The target is a DUF1569 domain-containing protein from Bacteroidota, possibly a single domain of it: MGQNGVFQMVKHNTYWNAWILGEDKHTYKQVFLGKIFGKTALRKMIKDEKPLDKNIPTSSQFKVKVKIGDLEAEKLKWISLTKAYENYDNPEFIHDFFGKMTKEQIGILVFKHSDHHLKQFGI

The starting binder is a nanobody: QVQLQESGGGLVQAGGSLRLSCAASAANFSSLYMGWYRQAPGKERAAAAAALNEGRKKAADSVKGRFTISRDNAKNTVYLQMNSLKPEDTAVYYCAAVRPGPEPLEYWGQGTQVTVSS

Backbone model:
């Protein structure tokens, strides 16, 4: 039996990475404020070496509702998705705020997002 | 959680002015990207203006020069000053906010009606 909080964090990352990688069917849309400010905000986040704000809320599409699950299976799924970035090929991806992103920008975003959630759990 | 409440709407004569307010209940309000949108009858919701901290704001072309967005971080409030109002400005006006980041979430107010009589 794994830790409930760790399981939810790992599964959250699975949802988020599947969204970027194009696993499962997704409809991508950029919010209007992102169309205006998304590129500027993206450049700021990428150049800023500081960790993400620990109080950033989780979007509802990535929120984990299952409290208990198979942590080991979910860890393997997360690793598999992470390896999939080596051959990233989702040209249709549009981030909800940042918009279109280069492969390099996606790599930095994925690192910062993963680092944020690991630090949130004290890892 | 971010909660937004608009106020200041109402009936105004063409050529008049109106000031909308959007009070936010939010941690770290200064980091939020804030905007005003409007929806006229039978039309899709459209942006009227957007704002972030000092020096960075933009208005939609249809209201440029007439509408000015501003924010007061000490009061957790965003304003929309609407001048030289026209009947085509009649709409429900919505305040919106986005917290930037890898998982952005958009927050909306309930809207306030603005009616411009000819």

The site combines helical target residues, including His12, Trp16, Phe32, Phe37 and His113, with loops bearing Ile56, Pro57, Phe97 and Phe98. The nanobody, numbered sequentially rather than by an antibody scheme, meets it with all three CDR loops and some framework. Every structure and change in binding here comes from prediction, not measurement. Each trial modifies the incumbent, the best design so far.

## Trial 1: positions 58, 99 and 100

K58Y, R99Y and P100G together give a predicted gain. In CDR2, Tyr58 keeps the lysine's contact with target Ile36. In CDR3, Tyr99 rests on target Pro57 where arginine met Ile56, while Gly100 gives up most of the proline's contact with target Phe97. Uncharged rings plausibly suit these nonpolar partners better than cations do, though no mutation is tested alone. All three are carried forward.

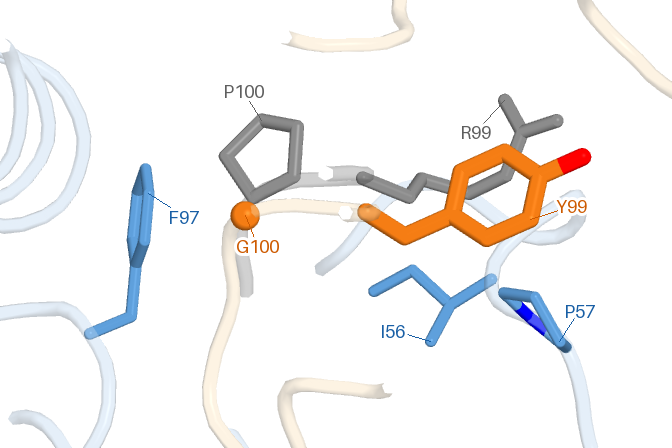
R99Y and P100G near target Ile56, Pro57 and Phe97, with old side chains gray, new ones orange and target residues blue. In every panel, a dashed line is a polar contact in that particular model; a bond that most other predictions lack is treated as absent in the text.

## Trial 2: three aromatic substitutions

With Y33F, Y58W and G101W, the design scores far below the incumbent in the prediction. Phe33 in CDR1 keeps the tyrosine's partners, target Phe37 and Phe97, and Trp58 adds target Phe32. Trp101 reaches target Met45, Leu52, Leu109 and His113, far beyond glycine's range. However, binder Pro102 loses its backbone hydrogen bond to target Trp16, suggesting that the indole crowds its neighbour's site. The mutations are discarded.

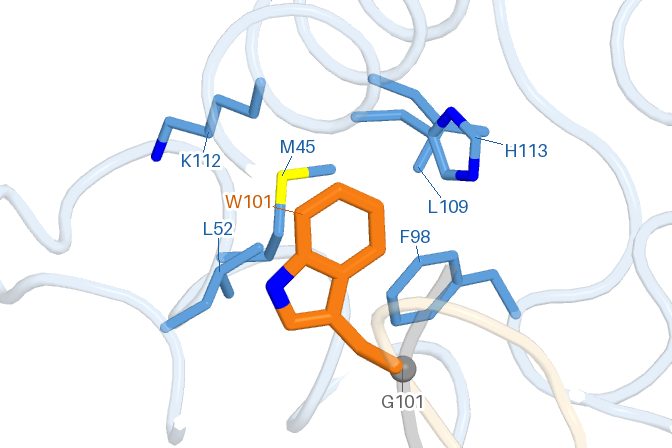
G101W among target Met45, Leu52, Phe98, Leu109 and His113.

## Trial 3: positions 53, 104 and 107

N53L, P104V and Y107N are predicted to be harmless, but bring no gain. Leu53 meets target Phe37 as asparagine did, and position 107 has no lasting contact either way. Unlike proline, Val104 has a backbone NH, and its backbone bonds to target Ser59. Binder Glu103 meanwhile loses its bond to target His117, so the changes may cancel. The incumbent stays.

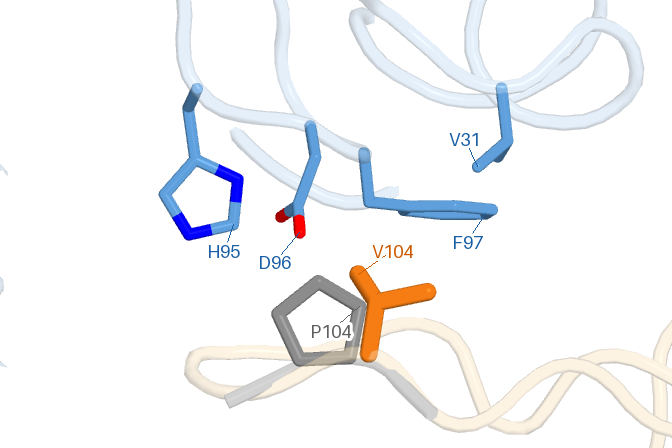
P104V beside target Val31, His95, Asp96 and Phe97.

## Trial 4: positions 28, 56 and 102

N28D, R56I and P102I make a poorer predicted binder. In CDR1, Asn28 was hydrogen-bonded to target Asp53, whereas Asp28 sets one negative charge beside another. Binder Ile56 touches target Thr40 but cannot make the arginine's bond to the backbone of target Ile36. Ile102 keeps the proline's packing partners but loses the backbone bond to target Trp16. Repulsion and lost bonds could both contribute, and nothing is kept.

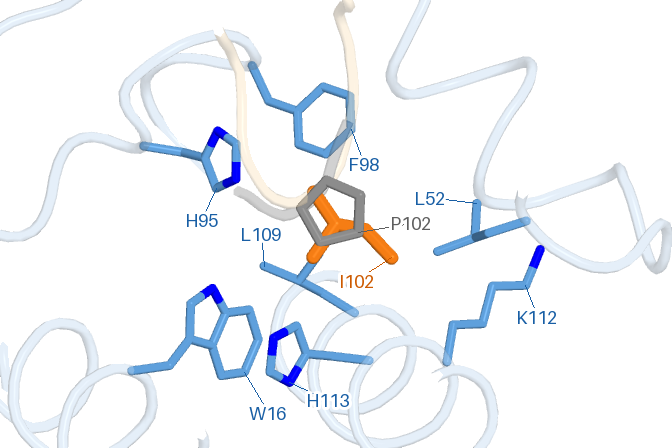
P102I near target Trp16, Leu52, His95, Leu109 and His113.

## Trial 5: branched residues in CDR3

G101V, P102I and L105I yield a predicted gain. Val101 lies against target Phe97 and Phe98, which glycine only grazed. Ile102 retains the backbone bond to target His95 and fits among target Leu52, Ile56, Phe98 and Leu109, while Ile105 firms up the contact with target Pro57. Compact, branched side chains appear to complement this hydrophobic surface. P102I also featured in the preceding loss, so its companions evidently matter. This design becomes the incumbent.

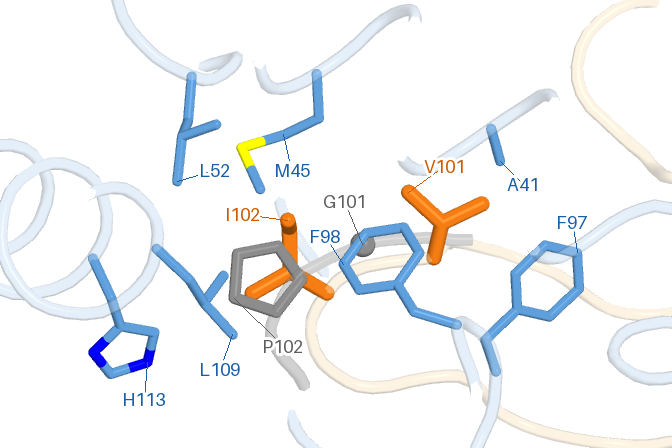
P102I and G101V near target Leu52, Phe97, Phe98 and Leu109.

## Trial 6: positions 97, 102 and 103

A97M, I102M and E103I bring a large predicted loss. Met97, like alanine, hardly reaches target Leu33, and Met102 exchanges target Ile56 for His113. Ile103 still touches target Trp16 and Phe62 but forfeits the glutamate's hydrogen bonds to target His12, His113 and the Ser59 backbone. Leaving those polar groups without a partner is the likeliest cost. The incumbent stands.

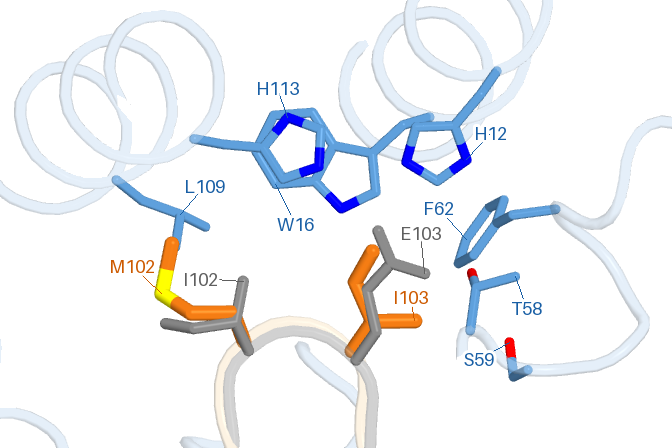
I102M and E103I near target His12, Trp16, Ser59, Phe62 and His113.

## Trial 7: positions 58, 99 and 104

Y58M, Y99D and P104M leave predicted binding about level. Met58 takes over the contact with target Ile36, so a ring seems optional there. Asp99 largely lets go of target Pro57, while Met104 adds target Val31 to the proline's Asp96 and Phe97, perhaps compensating. None is retained.

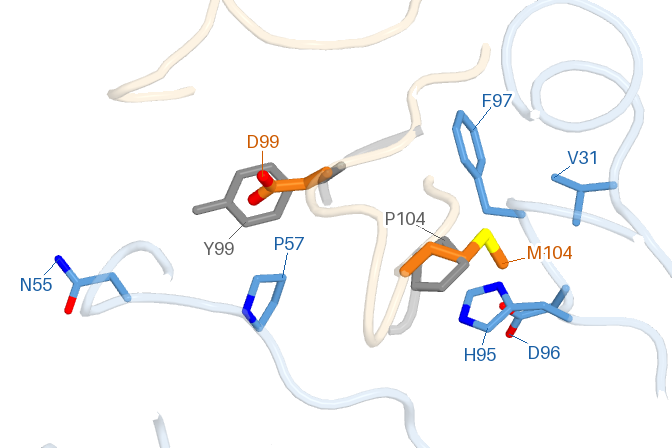
P104M and Y99D near target Val31, Pro57, Asp96 and Phe97.

## Trial 8: one position in each CDR

Y33H, Y58P and I102P are predicted to be very harmful. The complex cannot be modelled reliably, so there are no new contacts to compare. Earlier incumbents carried Pro102, which shifts suspicion to the other mutations. Histidine is more polar than the tyrosine that met target Leu33, Phe37 and Phe97, and proline may distort the backbone facing target Ile36. The variant is dropped.

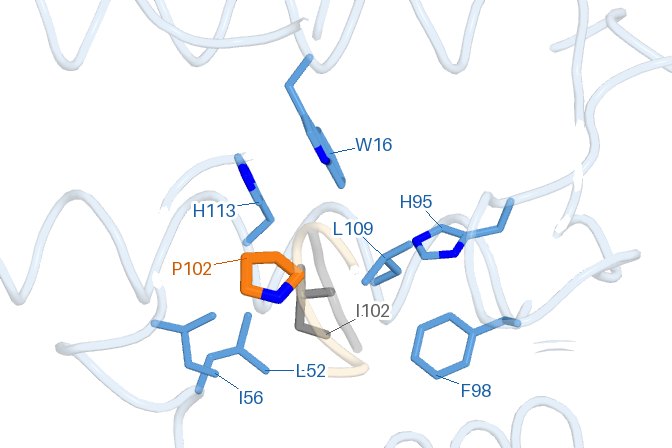
I102P with target Leu52, Ile56, His95, Phe98 and Leu109.

## Trial 9: two mutations in CDR2

The pair L52T and R56I scores above the incumbent in the prediction. Thr52 settles against target Phe37, which leucine only brushed, and binder Tyr58 now reaches that ring too. Binder Ile56, like the arginine in the incumbent, makes little contact. A closer fit around target Phe37 may explain the gain, although R56I also belonged to the loss in trial 4. Both mutations are adopted.

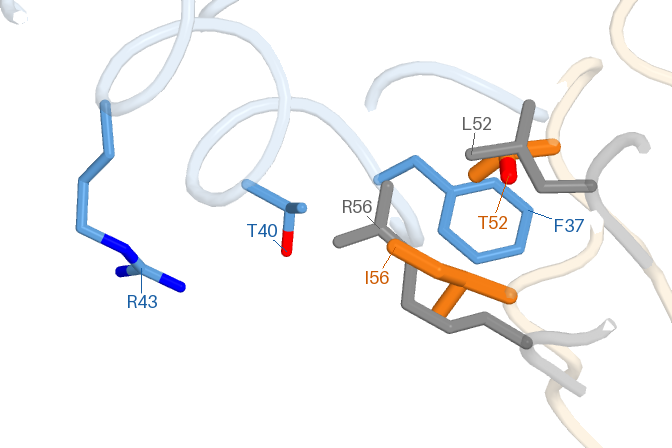
R56I and L52T beside target Phe37, Thr40 and Arg43.

## Trial 10: positions 99 to 101

For Y99E, G100W and V101L, the result is a predicted loss. Glu99 stays on target Pro57 but lacks the bond that Tyr99 now makes to the target Asn55 backbone. Leu101 keeps the valine's partners. Trp100 reaches target Ile56 and His116, while binder Ile102 loses target Ile56 and binder Glu103 loses its bond to target Ser59. The added bulk may displace the loop, and the incumbent remains.

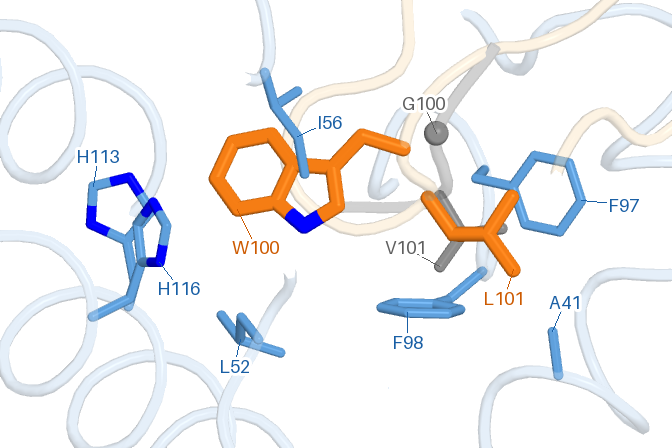
V101L and G100W near target Ile56, Phe97, Phe98 and His116.

## Trial 11: positions 33, 50 and 100

Y33W, A50L and G100S produce a much poorer predicted binder. Trp33 trades target Phe37 for Ala41, and Leu50 extends beyond the alanine's contact with Phe37 to target Leu33. Ser100 touches target Ile56, and binder Ile102 again loses that partner. Crowding near target Phe37, or loss of glycine's backbone freedom, could be responsible. All three are set aside.

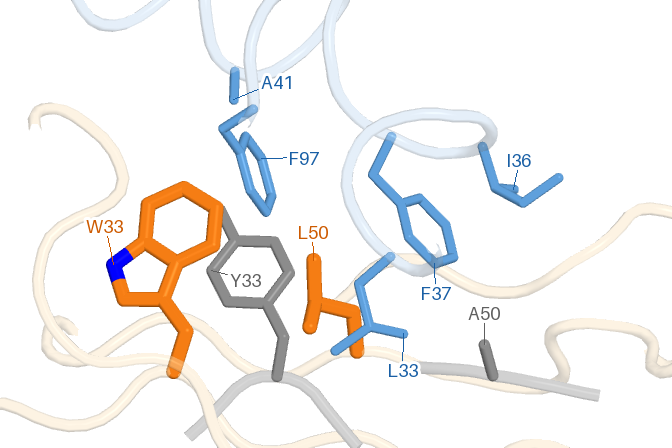
Y33W and A50L near target Leu33, Phe37, Ala41 and Phe97.

## Trial 12: positions 101 and 105

V101P with I105F leads to a large predicted loss. Pro101 keeps target Phe97 and Phe98 and adds Ala41, but Phe105 leaves target Pro57 and only skims Ser59 and Ser60. Binder Glu103 loses target Ser59 and Phe62, suggesting that a stiffer backbone or an oversized ring unsettles CDR3. Neither is kept.

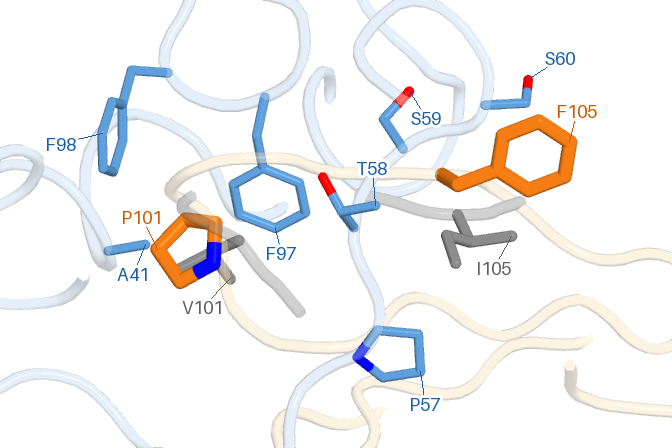
V101P and I105F near target Pro57, Ser59, Phe97 and Phe98.

## Trial 13: positions 99 and 105

Y99H and I105L make no appreciable predicted difference. His99 still rests on target Pro57, though without the tyrosine's bond to target Asn55. Leu105 keeps the isoleucine's contact with Pro57 and adds target Ser59. Similar shapes seem acceptable here, and the incumbent is unchanged.

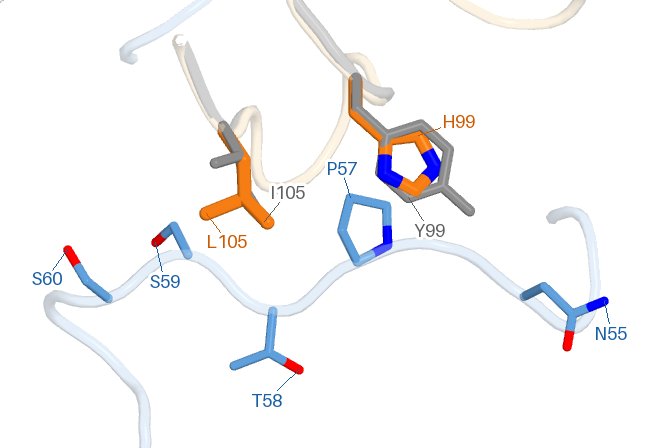
I105L and Y99H along target Asn55, Pro57 and Ser59.

## Trial 14: positions 52, 102 and 103

T52G, I102L and E103I prove very harmful in the prediction. Gly52 surrenders most of the threonine's contact with target Phe37, and Leu102 misses target Ile56. As in trial 6, Ile103 keeps packing contacts but cannot hydrogen-bond to target His12, His113 or Ser59. The repetition strengthens the case for glutamate without isolating it. The design is rejected.

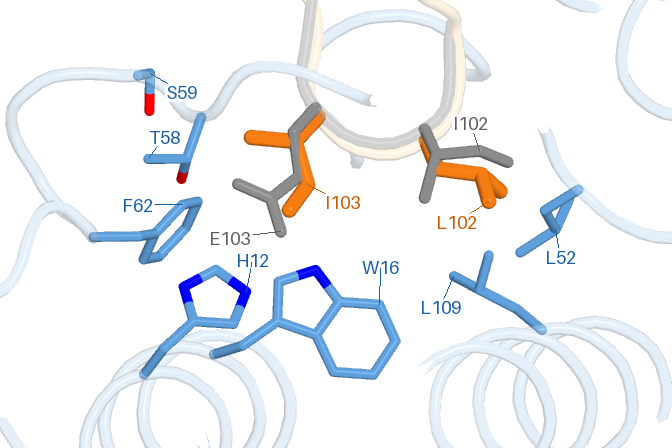
I102L and E103I near target His12, Trp16, Leu52, Ser59 and Phe62.

## Trial 15: positions 102, 103 and 106

With I102F, E103W and E106Q, the design scores far below the incumbent in predicted binding. No dependable binding arrangement emerges, so contacts cannot explain the result. Two large rings may overfill the space held by binder Ile102 and Glu103, and tryptophan removes the carboxylate facing target His12 and His113. The incumbent holds.

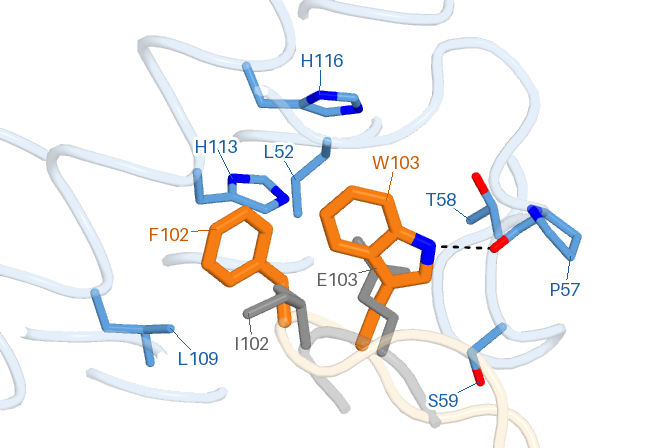
E103W and I102F near target Leu52, Ser59, Leu109 and His113.

## The final design

The best design comes from trial 9 and combines L52T, R56I, K58Y, R99Y, P100G, G101V, P102I and L105I: QVQLQESGGGLVQAGGSLRLSCAASAANFSSLYMGWYRQAPGKERAAAAAATNEGIKYAADSVKGRFTISRDNAKNTVYLQMNSLKPEDTAVYYCAAVYGVIEPIEYWGQGTQVTVSS

It is a far better predicted binder than the start, although confidence in its modelled interface is only moderate.

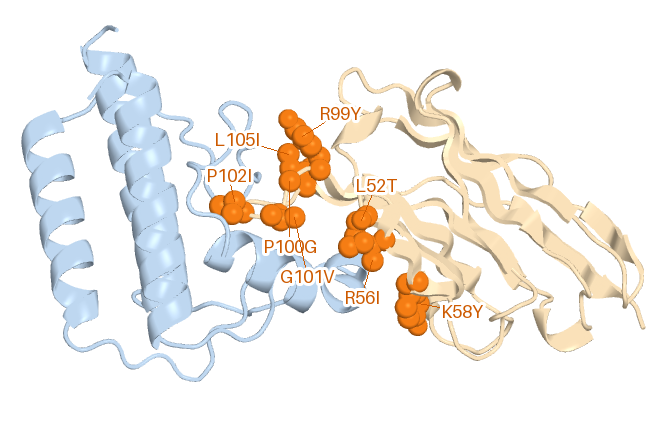
The final complex, with the target pale blue, the binder pale orange and side chains that differ from the start as orange spheres.

## What the target wants

The predictions favor a CDR3 that combines hydrophobic fit with a polar anchor. Binder Val101 and Ile102 supply branched side chains for the patch around target Leu52, Phe97, Phe98 and Leu109. Binder Glu103 supplies a carboxylate for target His12 and His113, and every variant replacing it suffers a large predicted loss. They also favor glycine at binder position 100, with a ring at 99 and a medium aliphatic residue at 105 against target Pro57.

Around target Ile36 and Phe37, the favored binder residues are Tyr33, the small Ala50 and Thr52, and tyrosine or perhaps methionine at 58. Framework Tyr37 and Trp108, never varied, cover target Phe32.

The predictions disfavor large rings at binder positions 100 to 103 and 105, replacement of binder Tyr33, and negative charge beside target Asp53. Because the mutations come in groups, these preferences remain inferences, but they suggest that extra contacts help little when they disturb the existing fit.